The target is a bacterial DOMON domain-containing protein.

Target sequence: MFCPETFPIILGHEPAASNAVADTSDAICLKGANGVLIIVTEYTAGGDTDLVLTVHEGDTAAVAAAGTYPITTGAEFPIWVNTDCATSDAMVRQTDGLGYTIDATTTKNYMVAFYIPAAILTSGRDWVALGTSGGNAGNIASVIYILDGARYKQTTPPTAIA

Starting binder: SSDADEVAMLQALARAQQAKKVKKMKKAVEDFQEEMDEDADGEAGSAEARQEMMLKLMNKINKVNAEVQKEFYEELNEMKKRAG

This is the structural model for those sequences.
């Protein structure tokens, strides 16, 4: 018996100049999922304009991708950062927040991860997209989504009667 | 210009590495799912257990990213030597 795939990998944006990744156009639907792990990489090869990362929600893929509704205060989410993958394989937990700004001052290979629980999305909005601003033509960024889908069946769901 | 050529080279190299990254990430996810199957009859389902599970998956993905980015760095340096 095949189990459903519980962690699909979906391309959010192919590698491109980090100033061309604005409003990372592919959105991901969290309906039926526990959440999504958003992974952003950036090679800061020579441009020193920082890359500002935000997360947006929407009731459609297009609305999420357009960046109209950033996730806001009260819905802070887990953040991990590796400031240089060339010298470390550790992700360092940050204070929960609403985004992260990659410092492009020196040449580094960044990885930033956000975990977006489906439960923090506004009622009626099931779509999420990564947004960006800033960046530089000399730097390369990419975006990957990993859905945190249901695995088989959850055996101990939260009870609504407590 | 040489700046435009360098950006094109970086993007082409990053694209060539993308398929390798995805393949290795899929393998890491498969290994993670196998590990989770060994623990399926446990206390899974709490918010704390779910978050710990996601951290383990993220750490596996980070190791793949670090490996591929190291290769990217080495290939970029080789291409710069040939251009110079």
């Amino acid at each position: 018996m095949f189990c459903p795939e519980t962690f699909p990998i979906i391309l959010g944006h192919e590698p491109a100049a980090s100033n061309a990744v604005a409003d990372t156009s592919d959105a991901i639907c969290l309906k039926g999922a526990n959440g999504v792990l958003i992974i952003v990489t950036e090679y800061t090869a020579g441009g020193d304009t920082d890359l500002v990362l935000t997360v947006h929600e929407g009731d459609t893929a297009a609305v999420a991708a357009a960046g109209t509704y950033p996730i806001t205060t009260g819905a802070e989410f887990p953040i991990w950062v590796n400031t240089d993958c060339a010298t470390s394989d550790a992700m360092v937990r940050q204070t929960d927040g609403l985004g992260y700004t990659i410092d492009a001052t020196t040449t580094k290979n960044y990885m930033v991860a956000f975990y977006i629980p489906a439960a923090i999305l506004t009622s009626g909005r099931d779509w999420v997209a990564l947004g960006t601003s800033g960046g530089n033509a000399g730097n390369i960024a990419s975006v990957i989504y990993i859905l945190d889908g249901a695995r088989y069946k959850q055996t101990t769901p939260p009870t609504a009667i407590a | 210009s040489s700046d435009a050529d360098e950006v094109a080279m970086l993007q082409a190299l990053a694209r060539a590495q993308q398929a390798k990254k995805v393949k290795k990430m899929k393998k890491a996810v498969e290994d993670f799912q196998e590990e989770m199957d060994e623990d399926a009859d446990g206390e899974a389902g709490s918010a704390e257990a779910r978050q710990e599970m996601m951290l383990k998956l993220m750490n596996k993905i980070n190791k793949v990213n670090a490996e591929v980015q190291k290769e990217f760095y080495e290939e970029l340096n080789e291409m710069k030597k040939r251009a110079g």

All structures and binding effects described here came from computation, not from measurement.

Round 1 tried R50L and M54F, and the variant's predicted affinity declined. On the binder's second helix, Arg50 had touched the target's Asn34 and formed a salt bridge with Asp148, while Met54 lay against Tyr115 and Asp148. The variant could not be placed reliably on the target, so its contacts are unknown. Losing the charge pair or replacing a flexible chain with a rigid ring may have hurt. The starting design remained the parent.

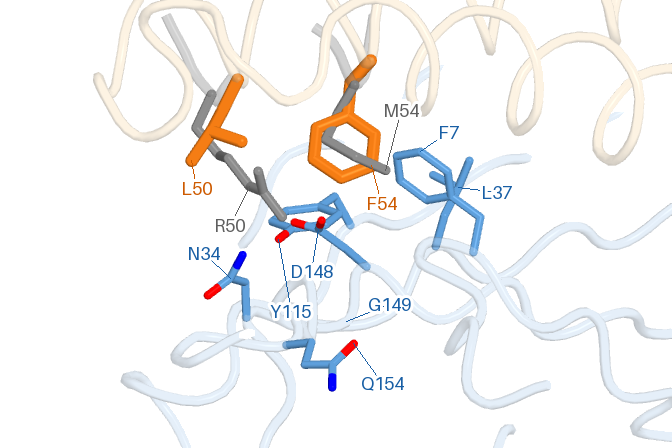
M54F and R50L near target Asn34, Tyr115 and Asp148, with old side chains gray, new ones orange and target residues blue. These views use one predicted model apiece and draw its polar contacts as dashes; the text goes by what most predictions agree on, which may be fewer bonds.

In round 2, K26L with N59I weakened modelled binding, and both were dropped. In the first helix, Leu26 settled against the target's Ile9, which lysine had only grazed; position 59 made no lasting contact either way. The binder also shifted, gaining contacts at Ala14, Gln18 and Val22 but losing those of Leu10 and Gln11. A sensible local hydrophobic match did not ensure a better complex.

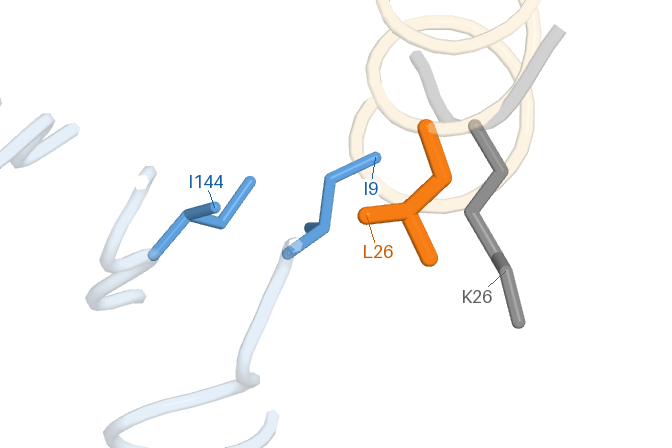
K26L beside target Ile9 and Ile144, with the old binder laid onto the new pose.

For round 3's M25E and D37V, the model expected binding to hold. Glu25 leaned on the target's Ile144 as methionine had, and Val37 reached Pro4 where aspartate had no stable partner. The pose shifted again. The new nonpolar contact may have offset the cost of a charge beside isoleucine. The parent was kept.

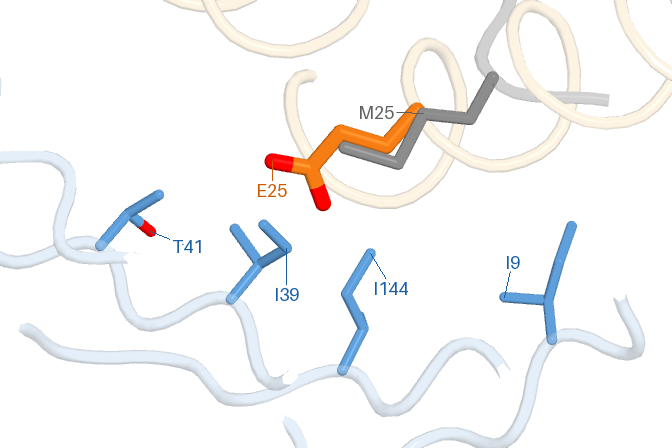
M25E among target Ile9, Ile39, Thr41 and Ile144.

Round 4 brought Q51R and A66V, and predicted affinity improved. In the second helix, Val66 kept alanine's contact with the target's Asp89 and added Cys85, plausibly filling space against that loop. Arg51 sat near the target's Arg93, a pairing of like charges that hardly explains a gain. As the binder shifted, it gave up the Leu10 and Gln11 contacts, while Gln18 found a hydrogen bond to the target's Thr41. This variant became the parent.

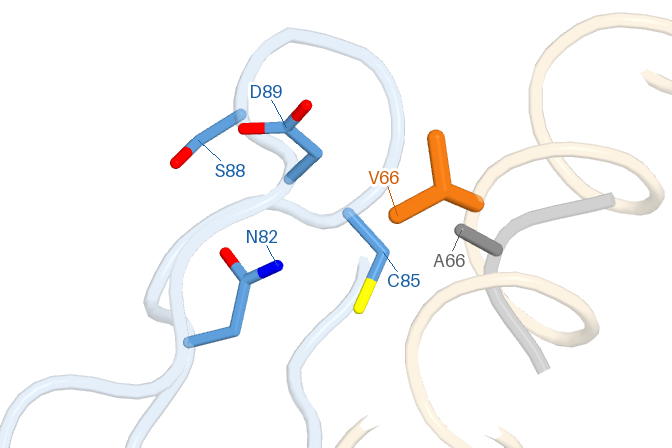
A66V beside target Asn82, Cys85, Ser88 and Asp89.

R15L and L76A, in round 5, left computed binding about where it was. Leu15 rested on the target's Pro15, which arginine had only brushed, and Ala76 lost leucine's marginal touch on Tyr43. Both positions seemed peripheral in this pose, and neither change was retained.

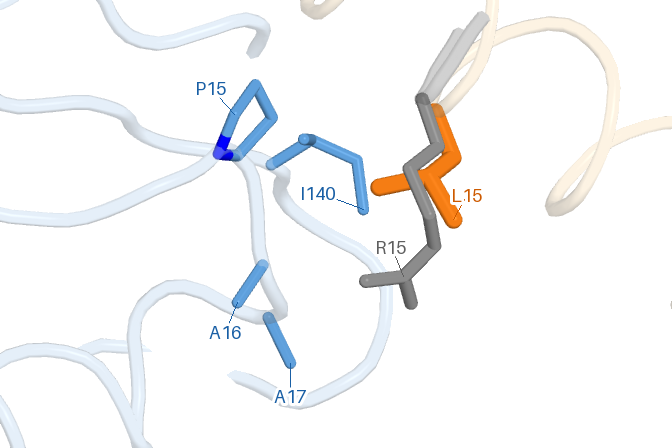
R15L near target Pro15, Ala16, Ala17 and Ile140.

With G45K and I61L in round 6, binding was expected to rise. Position 45, in the binder's loop, stayed clear of the target. At 61, isoleucine had contacted the target's Met111, whereas leucine met Ile39. The binder's Met36 gained contact with the target's Phe7 as Leu57 lost it, and Arg50 settled against Asn34. Leucine's different branching may have suited this nonpolar strand surface, although the two changes were not tested separately. Both passed into the new parent.

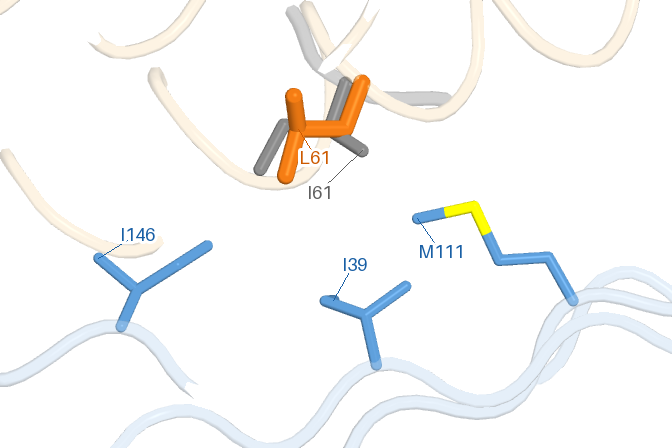
I61L among target Ile39, Met111 and Ile146.

For round 7's Q18D and V29I variant, predicted affinity declined sharply. The binder's Gln18 had hydrogen-bonded to the target's Thr41 and the backbone of Ile140. Asp18 still touched Pro15 and Ile140 but made neither bond; aspartate is shorter and lacks glutamine's amide donor. Ile29 kept valine's contacts with Ile9 and Ile146, while the binder's Val22 came away from Pro15. The pair was discarded.

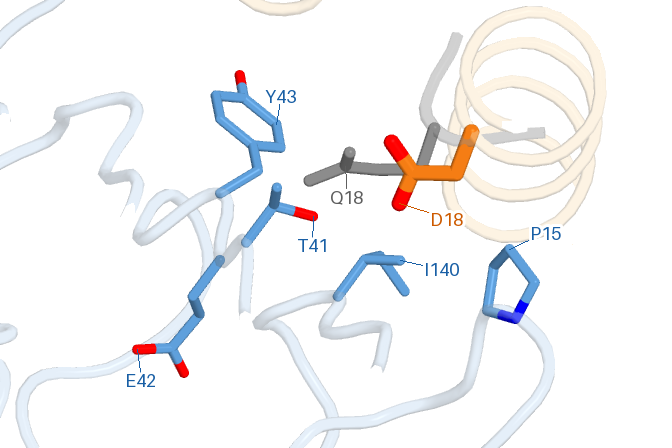
Q18D near target Pro15, Thr41 and Ile140.

Round 8 paired Q18D with A44V, which weakened modelled binding. Asp18 again lacked both hydrogen bonds, and a new one from the binder's Lys21 to the target's Thr41 apparently did not compensate. Loop residue Val44, like alanine, only skimmed the target near Arg151. Declines with different companion changes pointed toward Q18D, without isolating it. The parent stood.

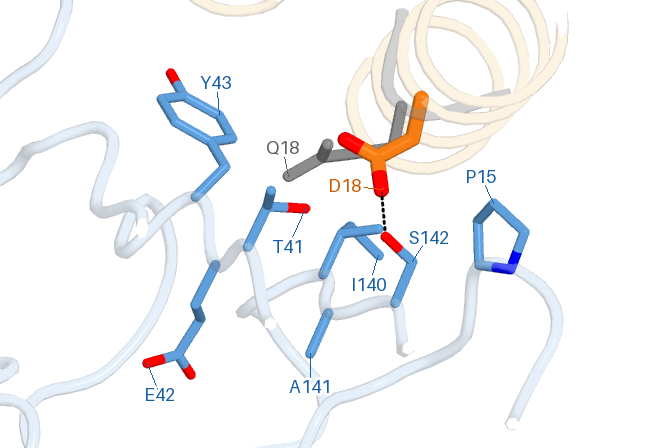
Q18D with target Pro15, Thr41, Ile140 and Ser142.

In round 9, the model expected F32L with R50K to make binding fall steeply. The binder's Phe32 had lain against the target's Phe7, which the smaller leucine scarcely reached. Lys50 kept the positive charge but loosened arginine's contact with Asn34. Conservative changes can still remove useful shape and reach, and either could have mattered here. Neither was kept.

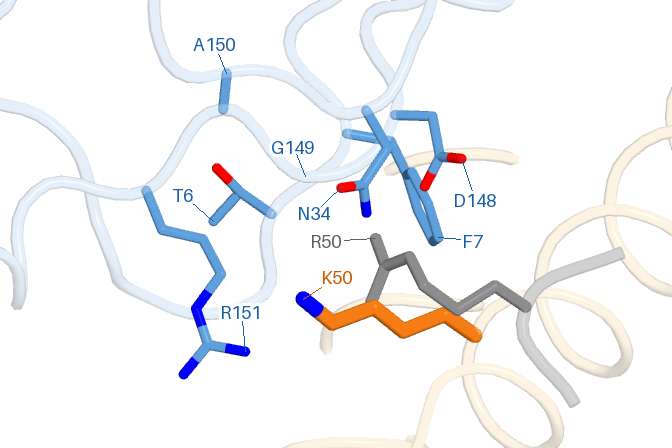
R50K near target Asn34, Asp148 and Arg151.

Round 10 tested K26H and L61Y, and predicted affinity declined. His26 contacted the target's Ile9 as lysine had in the parent. Tyr61 spread beyond Ile39 to Thr41, Met111 and Ile144, but the binder's Val22, Met25 and Val29 lost contacts with Pro15, Ile144 and Ile146, respectively. The large ring may have propped the first helix away from the target. The parent was unchanged.

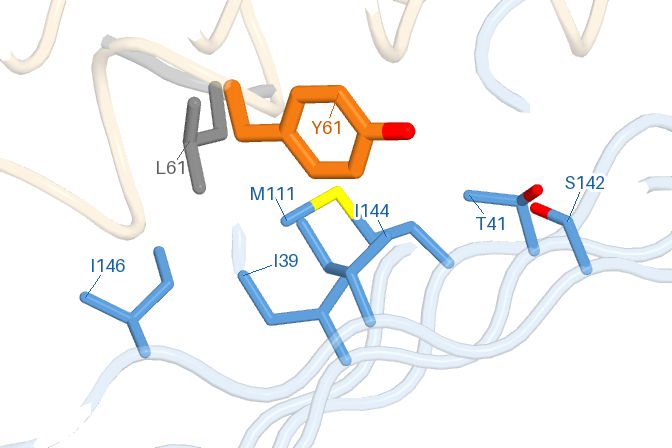
L61Y among target Ile39, Thr41, Met111 and Ile144.

K26F and Q69V, in round 11, strengthened computed binding. Phe26 extended lysine's contact with the target's Ile9 along the strand to Ile10 and Leu11. A broad nonpolar ring may cover this stretch better than leucine or histidine, though each came with a different second change. Val69 kept glutamine's neighbours, Cys85, Ala86 and Asn109, using a compact nonpolar side chain. The binder's Arg50 also gained a salt bridge to the target's Glu5. This design became the parent.

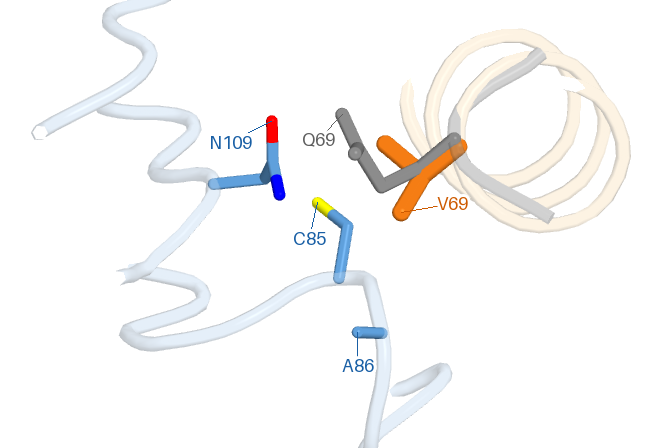
Q69V beside target Cys85, Ala86 and Asn109.

For F32W and V69W in round 12, binding was expected to fall substantially. Trp32 stayed on the target's Phe7, but Trp69 left valine's site for Tyr43. The binder's Gln17 lost its hydrogen bond to Asn109, and Gln18 lost those to Thr41 and Ile140. Tryptophan was perhaps too bulky at 69, disturbing the nearby polar contacts, though Trp32 may have contributed. Both were set aside.

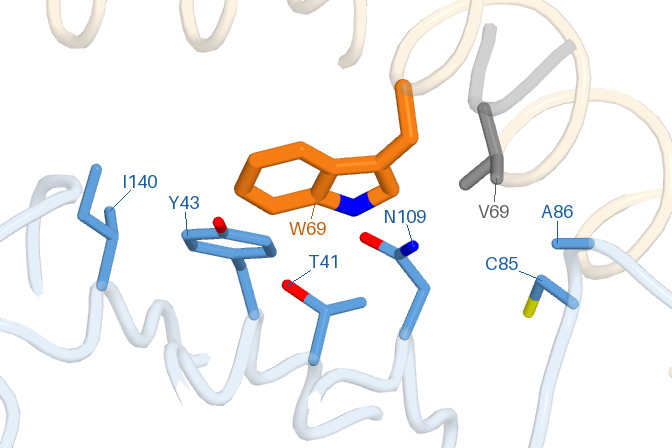
V69W near target Tyr43, Cys85, Ala86 and Asn109.

Round 13 combined Q33R and M58F, and predicted affinity declined markedly. The binder's Gln33 had hydrogen-bonded to the backbone of the target's Glu5 and Phe7; arginine bonded to Thr6's backbone instead. Phe58 added Leu37 to methionine's partners, Trp80, Met91 and Ala113. Meanwhile, the binder's Val29 lost Ile146, and Arg50 lost Glu5 and Asn34. A rigid ring may have fitted this patch less easily than methionine. The parent was retained.

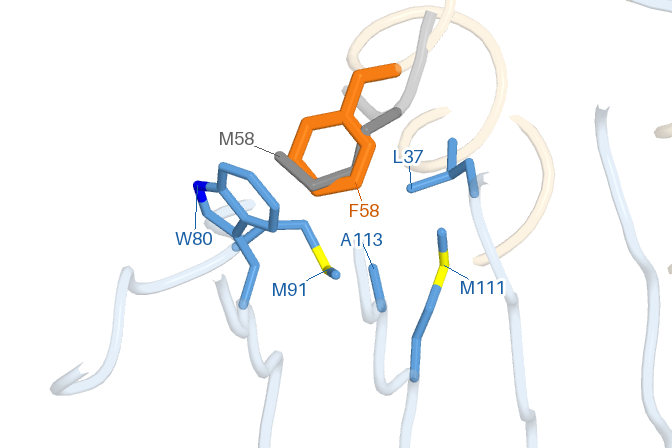
M58F among target Leu37, Trp80, Met91 and Ala113.

In round 14, A19Q with N65M left modelled binding essentially unchanged. Gln19 made firmer contact with the target's Pro15 than alanine had, and Met65 reached past Cys85 to Thr41 and Met111. Losses elsewhere, including the binder's Met36 contact with Phe7 and Arg50 bridge to Glu5, may have cancelled these gains. Neither change went forward.

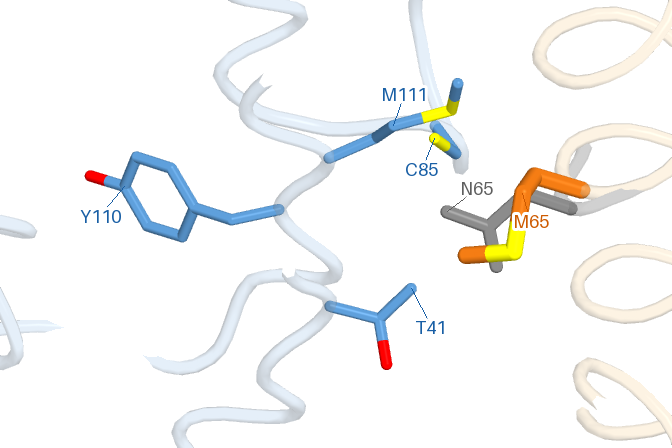
N65M near target Thr41, Cys85 and Met111.

For round 15's Q33G and N65M, the model expected binding to hold. Met65 made the same extra contacts, while Gly33 gave up glutamine's hydrogen bonds to the target's backbone. Either those bonds mattered little or Met65 made up for them, which suggests that their loss alone need not explain round 13. The parent stayed in place.

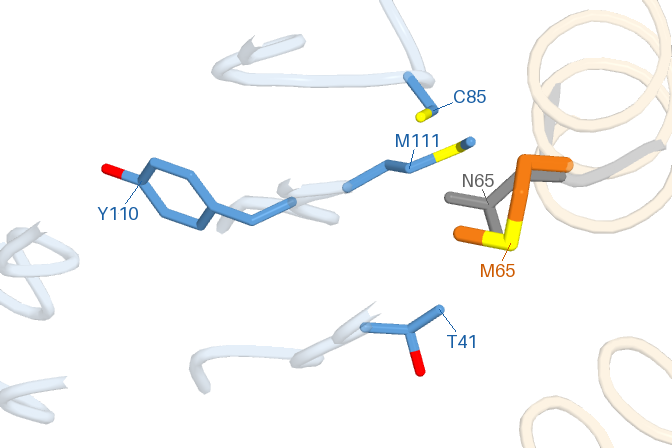
N65M with target Thr41, Cys85, Tyr110 and Met111.

The best design overall came from round 11 and carried K26F, G45K, Q51R, I61L, A66V and Q69V. It was predicted to bind far better than the start, with a confidently modelled interface.

Final binder: SSDADEVAMLQALARAQQAKKVKKMFKAVEDFQEEMDEDADGEAKSAEARREMMLKLMNKLNKVNVEVVKEFYEELNEMKKRAG

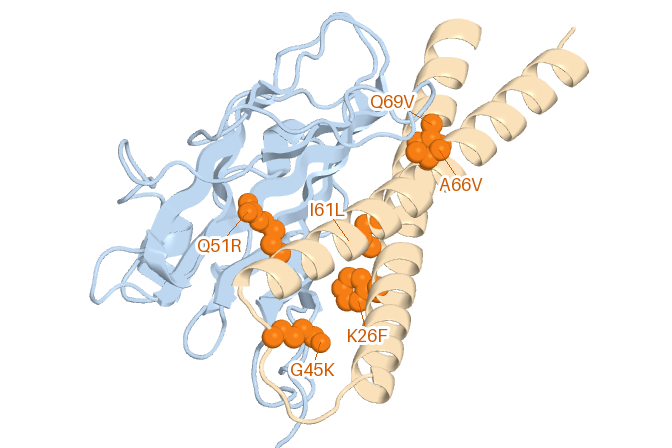
The final complex, with the target pale blue, the binder pale orange and side chains that differ from the start as orange spheres.

The predictions favor two helices laying well-fitted nonpolar side chains across this target's strands and adjoining loops, though every change was tested in a pair and individual credit remains an inference. On the binder's first helix, Val22, Met25, Phe26 and Val29 covered the target's Ile9, Leu11, Ile39, Ile144 and Ile146, while Phe32 and Met36 met Phe7. On the second, the favored residues were flexible methionines at 54 and 58, facing the target's Leu37 and Trp80 respectively, leucine at 61 against Ile39, and compact valines at 66 and 69 beside Cys85.

Among the binder's polar residues, the predictions favor Gln18, able to bond to the target's Thr41 and Ile140 backbone, and Arg50, within reach of Glu5 and Asp148. Asn62 also hydrogen-bonded to the target's Asn82 and Asp89 backbone, but was never varied. Binder positions 15, 19, 65 and 76 appeared more forgiving. The changes to avoid, on these predictions, are aspartate at 18, replacing Phe32 or Arg50, and aromatic rings at 54, 58, 61 or 69, where added bulk tended to come with losses elsewhere in the interface.